The starting design is a nanobody that lays its three binding loops (CDRs) across the strands and neighbouring loops of its target, a DUF2283 domain-containing protein from Methanobrevibacter.

Target sequence: MISKTFKAETDYDYDLDIYSITSCEDFDFKRSLEIEEGIILDFDINDIPISIEILDISERLNLNKKQVQSSNAHMKVKSSKDILEVCITFYVKIQEREISETIDSKIVNSYNIPEMEYITV

Starting nanobody: QVQLVESGGGLVQAGGSLRLSCAVSGRTDSVLAYGWFRQAPGKEREFVAGIRLSGGITYVADSAKGRFTISRDNAKNSVYLQMDSLKPEDTALYYCAAFANPNVPLAYRPEDYDYWGQGTQVTVSS

Here is the predicted structure of the unmutated complex.
Amino acid sequence: MISKTFKAETDYDYDLDIYSITSCEDFDFKRSLEIEEGIILDFDINDIPISIEILDISERLNLNKKQVQSSNAHMKVKSSKDILEVCITFYVKIQEREISETIDSKIVNSYNIPEMEYITV
Amino acid sequence: QVQLVESGGGLVQAGGSLRLSCAVSGRTDSVLAYGWFRQAPGKEREFVAGIRLSGGITYVADSAKGRFTISRDNAKNSVYLQMDSLKPEDTALYYCAAFANPNVPLAYRPEDYDYWGQGTQVTVSS
């Protein structure tokens, strides 16, 4: 299994309630896959994952928007022959604590994305 | 290289509907998303709705959710904004814009869009 780690930036659009994690490396966008309703994974021309967008994130996490705005997140994308799996871990500050929440989603890998593991830091 | 021409604006009573059209021409093979923005007098231009061509994914600002719908007709090279249940606060100059930069993440801010139309005025009376 080839594994790649890359730096990413998180961004929260307060007005649209969209949370994104985007690679800090140079990329050339190719396509988007909606891996489940409201979760969109973007790929570059080499089929490397470059960003993820999560719609309605405050409702999905059952948090208010200010809590989402102050959070951080990491993404792992694992591509196997038949399955594309995405795991997003959010680190959310509530009062004086930090808790983690995880979104885990799988789809059929009908796009022949090479077998790899991608981890954001 | 991309030309955008808006139409369909006008005067409408509160509670009414309008459909804005954006005719797209030029070299559109690089376009990744279209968006509708609006600007009321004395305010900043703000995102209203967008459509990502890959996957046909749509985004709508909270102020317009449930009332506005963005759509695209590829055969006619047109983008539409259906506006229902219009309110006086929807009064603004509405712009169609195109995002065509594959080297940056899709954004919802006016400064990230590459091509702009001239705008069409929507006025909603009480």
């Amino acid at each position: 299994m080839i594994s790649k780690t890359f730096k990413a930036e998180t961004d929260y659009d307060y007005d649209l309630d969209i949370y994104s994690i985007t690679s800090c490396e140079d990329f050339d966008f190719k396509r988007s896959l909606e891996i489940e309703e409201g979760i969109i994974l973007d790929f570059d021309i080499n089929d490397i994952p470059i960003s993820i967008e999560i719609l309605d994130i405050s409702e999905r996490l059952n948090l208010n928007k200010k809590q989402v705005q102050s959070s951080n997140a990491h993404m792992k994308v694992k591509s196997s022959k038949d399955i594309l799996e995405v795991c997003i871990t959010f680190y959310v500050k509530i009062q004086e604590r930090e808790i983690s929440e995880t979104i885990d989603s799988k789809i059929v890998n009908s796009y022949n994305i090479p077998e790899m593991e991608y981890i954001t830091v | 290289q991309v030309q955008l021409v808006e139409s369909g604006g006008g005067l409408v009573q509160a509670g009414g509907s309008l459909r804005l059209s954006c005719a797209v021409s030029g070299r559109t093979d690089s376009v990744l998303a279209y968006g509708w923005f609006r600007q009321a007098p004395g305010k900043e231009r703000e995102f209203v709705a967008g459509i990502r061509l890959s996957g046909g994914i749509t985004y709508v600002a909270d102020s317009a959710k449930g009332r506005f719908t963005i759509s695209r007709d590829n055969a006619k090279n047109s983008v539409y904004l259906q506006m229902d249940s219009l309110k006086p606060e929807d009064t603004a100059l509405y712009y169609c814009a195109a995002f065509a930069n594959p080297n940056v993440p899709l954004a919802y801010r006016p400064e990230d869009y590459d091509y702009w139309g001239q705008g069409t005025q929507v006025t909603v009376s009480s």

All structures and outcomes here are computed, with designs judged by a predicted interface score and no affinity measured. Numbering is sequential along each chain, with no antibody scheme.

In CDR2, Arg52 forms salt bridges with target Asp42 and Glu53. CDR1 and CDR3 meet at target Phe29, while framework Phe47 rests on target Leu16.

## Positions 102 and 108

In CDR3, Pro102 shares a backbone hydrogen bond with target Phe29, and Tyr108 lies against target Asp13, Leu16 and Ile18. What follows from Pro102 to Tyr and Tyr108 to Phe?

Predicted affinity decreases sharply, and the mutant has no reliable pose. Losing proline's rigidity or tyrosine's hydroxyl could be responsible.

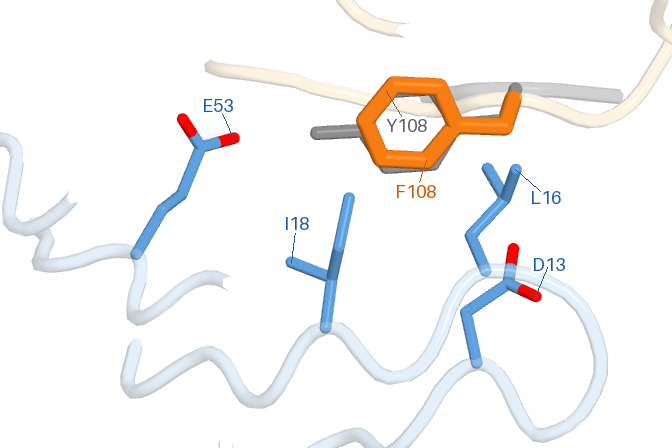
Tyr108 to Phe, old side chain gray and new orange, with target Asp13, Leu16, Ile18 and Glu53 in blue. Throughout, dashed lines are the polar contacts of just the one model drawn; the discussion ignores those that don't recur across predictions.

## Positions 106 and 108

Leu106 in CDR3 grazes target Glu53, and Tyr108 covers target Asp13, Leu16 and Ile18. How do Leu106 to Ile and Tyr108 to Arg fare?

The mutant is a better predicted binder and becomes the incumbent, the design that further replacements build on. Ile106 meets target Phe29. Arg108 forms salt bridges with target Asp13 and Glu53 while still touching Leu16 and Ile18. A long, positively charged side chain plausibly suits this mixed acidic and nonpolar patch, though either replacement may contribute.

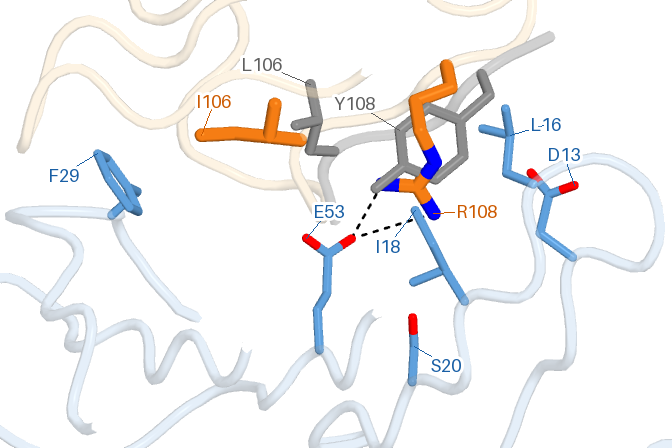
Tyr108 to Arg and Leu106 to Ile, with target Asp13, Phe29 and Glu53.

## Positions 54 and 105

Ser54 in CDR2 touches target Arg31 and hydrogen-bonds to the Ser32 backbone, while Pro105 in CDR3 rests on target Thr22 and Phe27. What do Ser54 to Asp and Pro105 to Ser do?

The result is far inferior by the score and cannot be placed with confidence. A disturbed hydrogen bond or a looser CDR3 may be why.

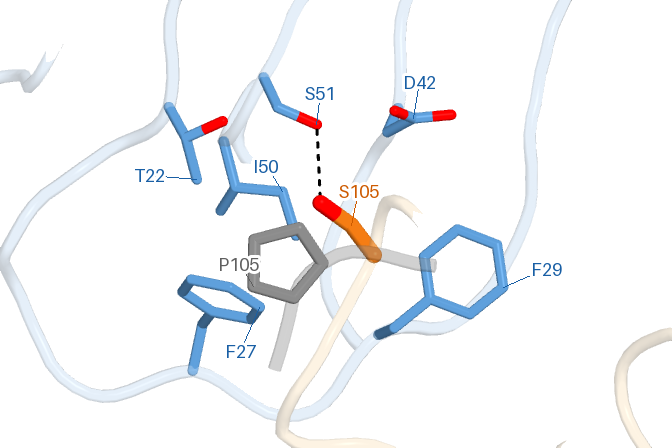
Pro105 to Ser, with target Thr22 and Phe27.

## Positions 102 and 103

Binder Pro102 and Asn103 hydrogen-bond to the target backbone at Phe29 and Phe27, respectively. What about Pro102 to Val and Asn103 to Ile?

This is a much poorer predicted binder, with an uncertain pose. Isoleucine's side chain cannot hydrogen-bond, and valine may hold the loop less firmly.

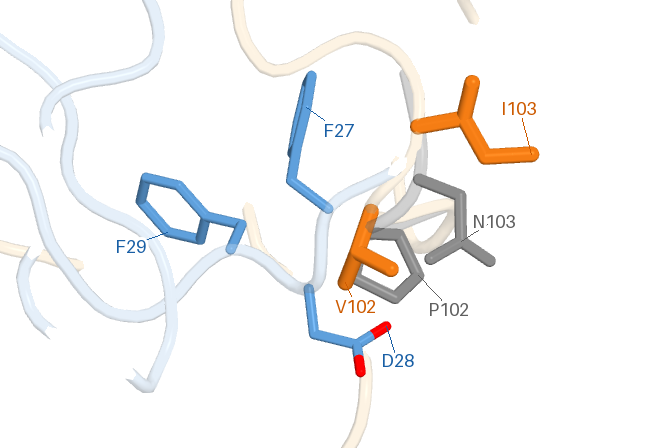
Pro102 to Val and Asn103 to Ile, with target Phe27, Asp28 and Phe29.

## Positions 32 and 105

Leu32 in CDR1 leans on target Phe29, and Pro105 on target Thr22 and Phe27. What comes of Leu32 to Lys and Pro105 to Thr?

Predicted affinity decreases greatly. Lys32 keeps its contact, and Thr105 touches target Phe27, Phe29, Asp42 and Ile50. However, binder Asn103 loses its hydrogen bond and Ile106 leaves target Phe29, suggesting that CDR3 fits less well overall.

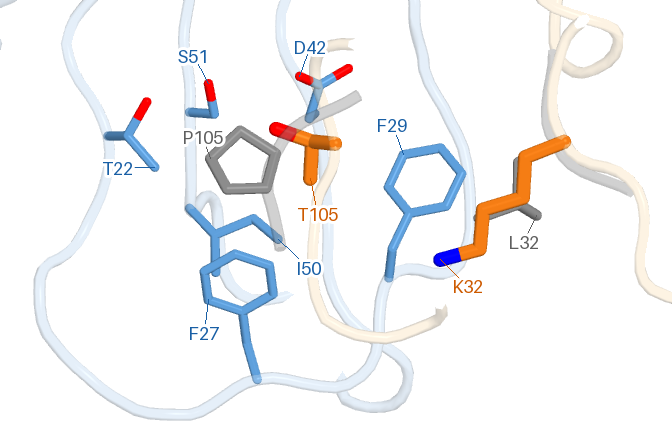
Pro105 to Thr and Leu32 to Lys, with target Phe27, Phe29 and Asp42.

## Positions 57 and 59

In CDR2, Ile57 contacts target Ile40, while Tyr59 touches target Ile18 and Leu55 and hydrogen-bonds to Glu53. What happens with Ile57 to Thr and Tyr59 to Phe?

By the score the mutant is far inferior, and no dependable pose emerges. Removing the hydroxyl that can bond to target Glu53 is a plausible cause.

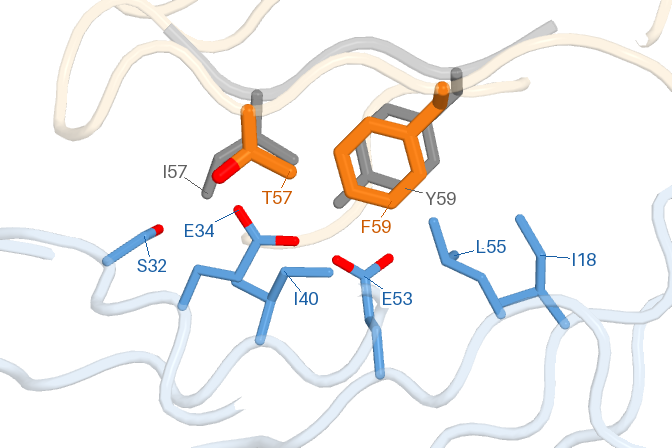
Tyr59 to Phe and Ile57 to Thr, with target Ile18, Ile40 and Glu53.

## Positions 32 and 59

Binder Leu32 meets target Phe29, and Tyr59 sits among target Ile18, Glu53 and Leu55. How do Leu32 to Ile and Tyr59 to Trp compare?

They make a far poorer predicted binder with no settled placement. The altered branching or the larger ring may fit badly.

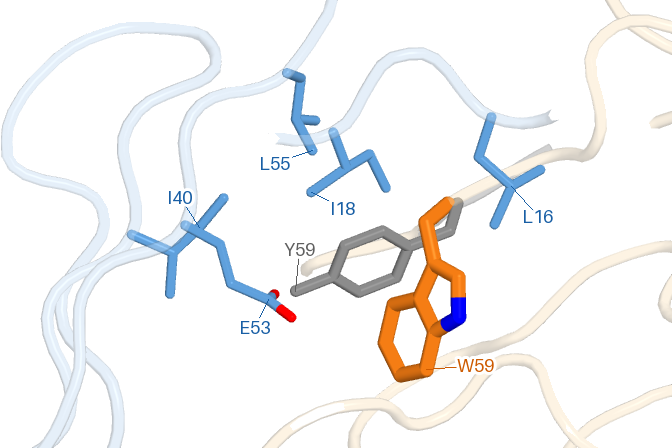
Tyr59 to Trp, overlaid on the incumbent's pose, with target Ile18, Glu53 and Leu55.

## Positions 54 and 59

Binder Ser54 and Tyr59 hydrogen-bond to target Ser32 and Glu53, respectively. Where do Ser54 to Arg and Tyr59 to Phe lead?

Predicted affinity decreases steeply, leaving the pose in doubt. The tyrosine hydroxyl is again missing, and the new arginine may repel target Arg31.

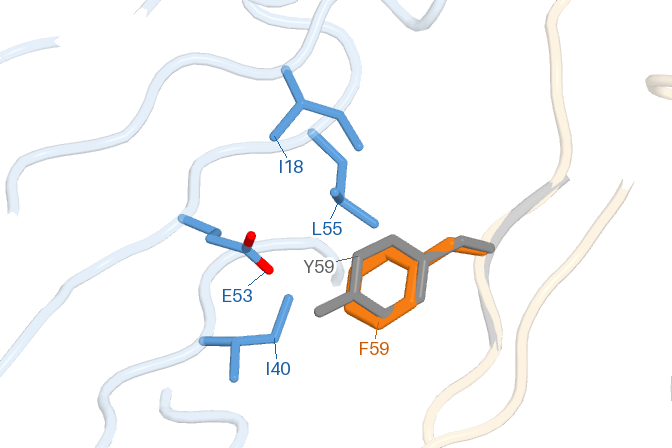
Tyr59 to Phe, overlaid on the incumbent's pose, with target Ile18, Glu53 and Leu55.

## Positions 54 and 105 again

Binder Ser54 adjoins target Arg31 and Ser32, and Pro105 target Thr22 and Phe27. What if Ser54 to Asp accompanies Pro105 to Lys?

The pair is greatly inferior by the score and yields no trustworthy complex. Lysine could complement nearby target acids, but its bulk and flexibility, or Asp54, may cost more.

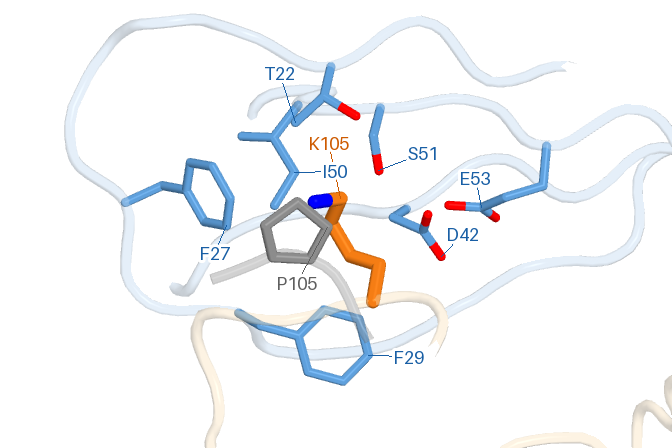
Pro105 to Lys, with target Phe27, Asp42 and Glu53.

## Positions 52 and 54

Binder Arg52 pairs with target Asp42 and Glu53 and, like Ser54, hydrogen-bonds to target Ser32. What is the effect of Arg52 to Ser and Ser54 to Lys?

A much poorer predicted binder results, its position unresolved. Serine cannot form those salt bridges, and a lysine two residues along apparently cannot compensate.

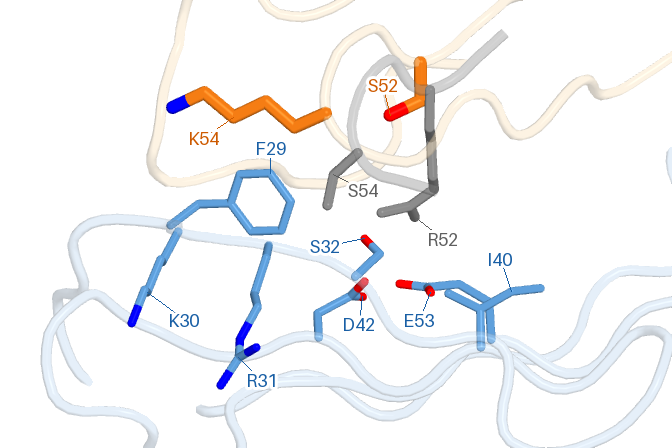
Arg52 to Ser and Ser54 to Lys, with target Ser32, Asp42 and Glu53.

## Positions 32 and 105 again

With binder Leu32 on target Phe29 and Pro105 on target Thr22 and Phe27, what do Leu32 to Glu and Pro105 to Ala bring?

Predicted affinity decreases heavily, with no convincing pose. A carboxylate probably suits the aromatic ring poorly, and alanine may slacken the loop.

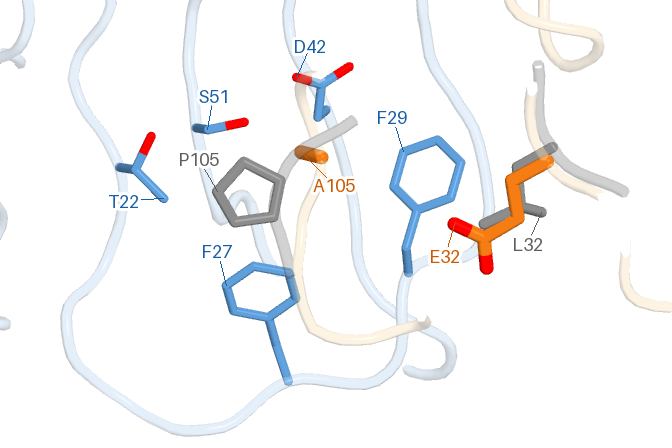
Pro105 to Ala and Leu32 to Glu, with target Thr22, Phe27 and Phe29.

## Positions 57 and 110

Binder Ile57 touches target Ile40, whereas Pro110 in CDR3 has no lasting target contact. How do Ile57 to Thr and Pro110 to Arg perform?

The mutant is superior by the score and takes over as incumbent. Thr57 still reaches target Ile40, and binder Ser54 trades packing against target Ser32 for Phe29. Arg110 only brushes target Asp13, so the contacts explain little, though longer-range attraction may help. Tolerance of Thr57 here points to Phe59 as the earlier liability.

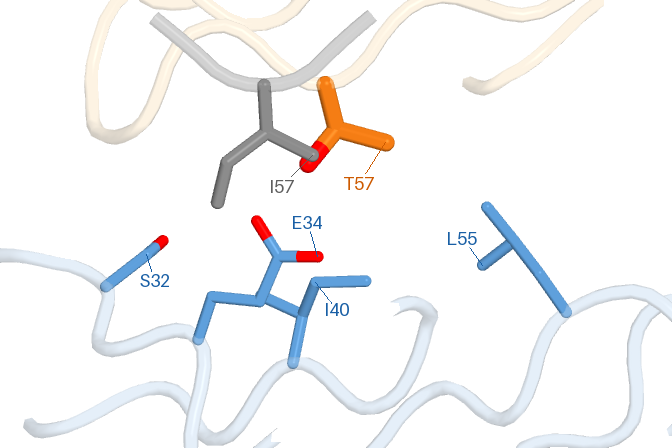
Ile57 to Thr, with target Ser32, Glu34, Ile40 and Leu55.

## Another pairing at 32 and 105

Binder Leu32 still touches target Phe29, and Pro105 target Thr22. What results from Leu32 to Asn and Pro105 to Ser?

This mutant is far inferior by the score. Asn32 scarcely reaches target Phe29, while Ser105 touches target Phe29 and Asp42 and hydrogen-bonds to Ser51. As with Thr105, binder Asn103 loses its bond and Ile106 leaves target Phe29, suggesting that proline organizes its neighbours.

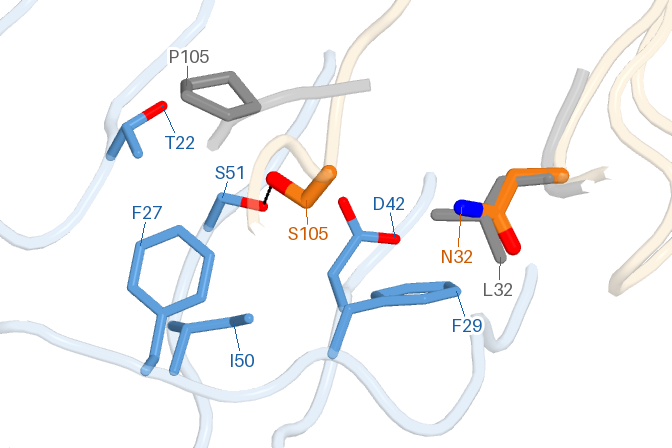
Pro105 to Ser and Leu32 to Asn, with target Phe29, Asp42 and Ser51.

## Positions 32 and 113

Binder Leu32 lies against target Phe29, and Tyr113 in CDR3 has no consistent target partner. What about Leu32 to Asn with Tyr113 to Ser?

Predicted affinity increases, and both replacements enter the incumbent. Asn32 stays on target Phe29, but the pose shifts. Binder Arg52 gains target Ile40, Tyr59 gains target Leu16, and Asn103 hydrogen-bonds to target Ser20. Binder Pro102 and Asn103 lose their bonds to the target backbone, and Pro105 leaves target Thr22. The benefit may come from this reseating, which neither replacement's own contacts explain.

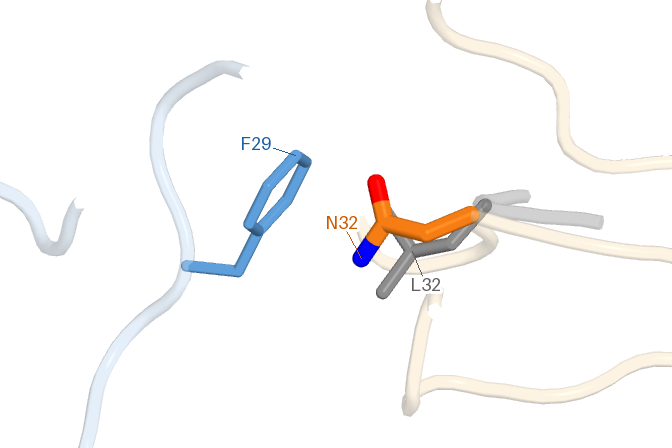
Leu32 to Asn, with target Phe29.

## Positions 32 and 103

Binder Asn32 meets target Phe29, and Asn103 now hydrogen-bonds to target Ser20 and Ser51. What follows from Asn32 to Leu and Asn103 to Gly?

The mutant is a much poorer predicted binder. Leu32 retains target Phe29 and the Gly103 backbone bonds to target Thr22, but the pose moves, taking Tyr59 off target Leu16 and Pro105 off target Asp13 and Ile18. Losing the bonds to both serines may unmoor CDR3.

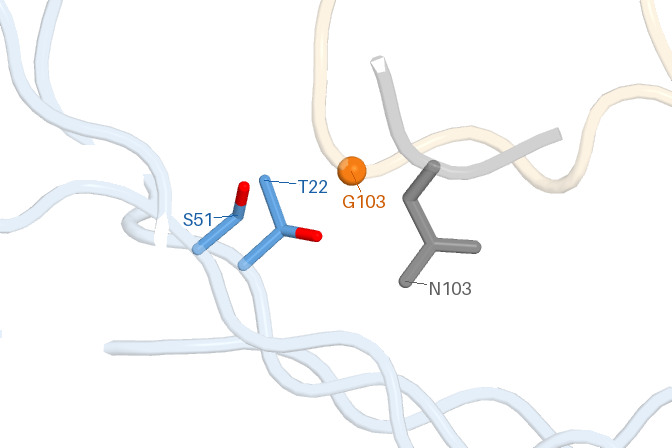
Asn103 to Gly, with the incumbent overlaid on the new pose beside target Thr22 and Ser51.

## What does this target want?

The best design carries Leu32 to Asn, Ile57 to Thr, Leu106 to Ile, Tyr108 to Arg, Pro110 to Arg and Tyr113 to Ser. It is far superior to the start by the score, with a confidently modelled interface.

Its sequence: QVQLVESGGGLVQAGGSLRLSCAVSGRTDSVNAYGWFRQAPGKEREFVAGIRLSGGTTYVADSAKGRFTISRDNAKNSVYLQMDSLKPEDTALYYCAAFANPNVPIARRREDSDYWGQGTQVTVSS

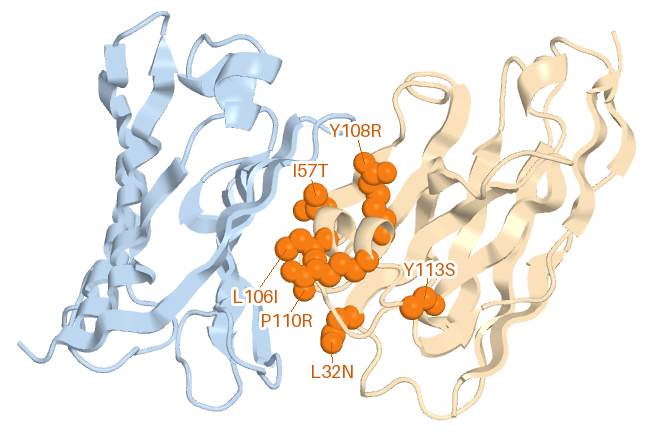
The final complex, target pale blue and binder pale orange, with side chains that differ from the start as orange spheres.

The predictions favor positive charge facing the target's acids: binder Arg52 at Asp42 and Glu53, Arg108 at Asp13, Arg109 at Asp11 and Asp13, and Arg110 at Glu9. They also favor aromatic Phe47 and Tyr59 over target Leu16, with Tyr59 bonding to target Glu53, and polar Asn103 at target Ser20 and Ser51. Binder Asn32 and Pro102 cover target Phe29, small Thr57 suffices at target Ile40, and rigid Pro105 appears to shape CDR3.

They disfavor replacing binder Arg52, Tyr59, Pro102, Asn103 or Pro105, or putting a charge at binder position 32 or 54. Because every mutant carries two replacements, these preferences for single positions remain inferences.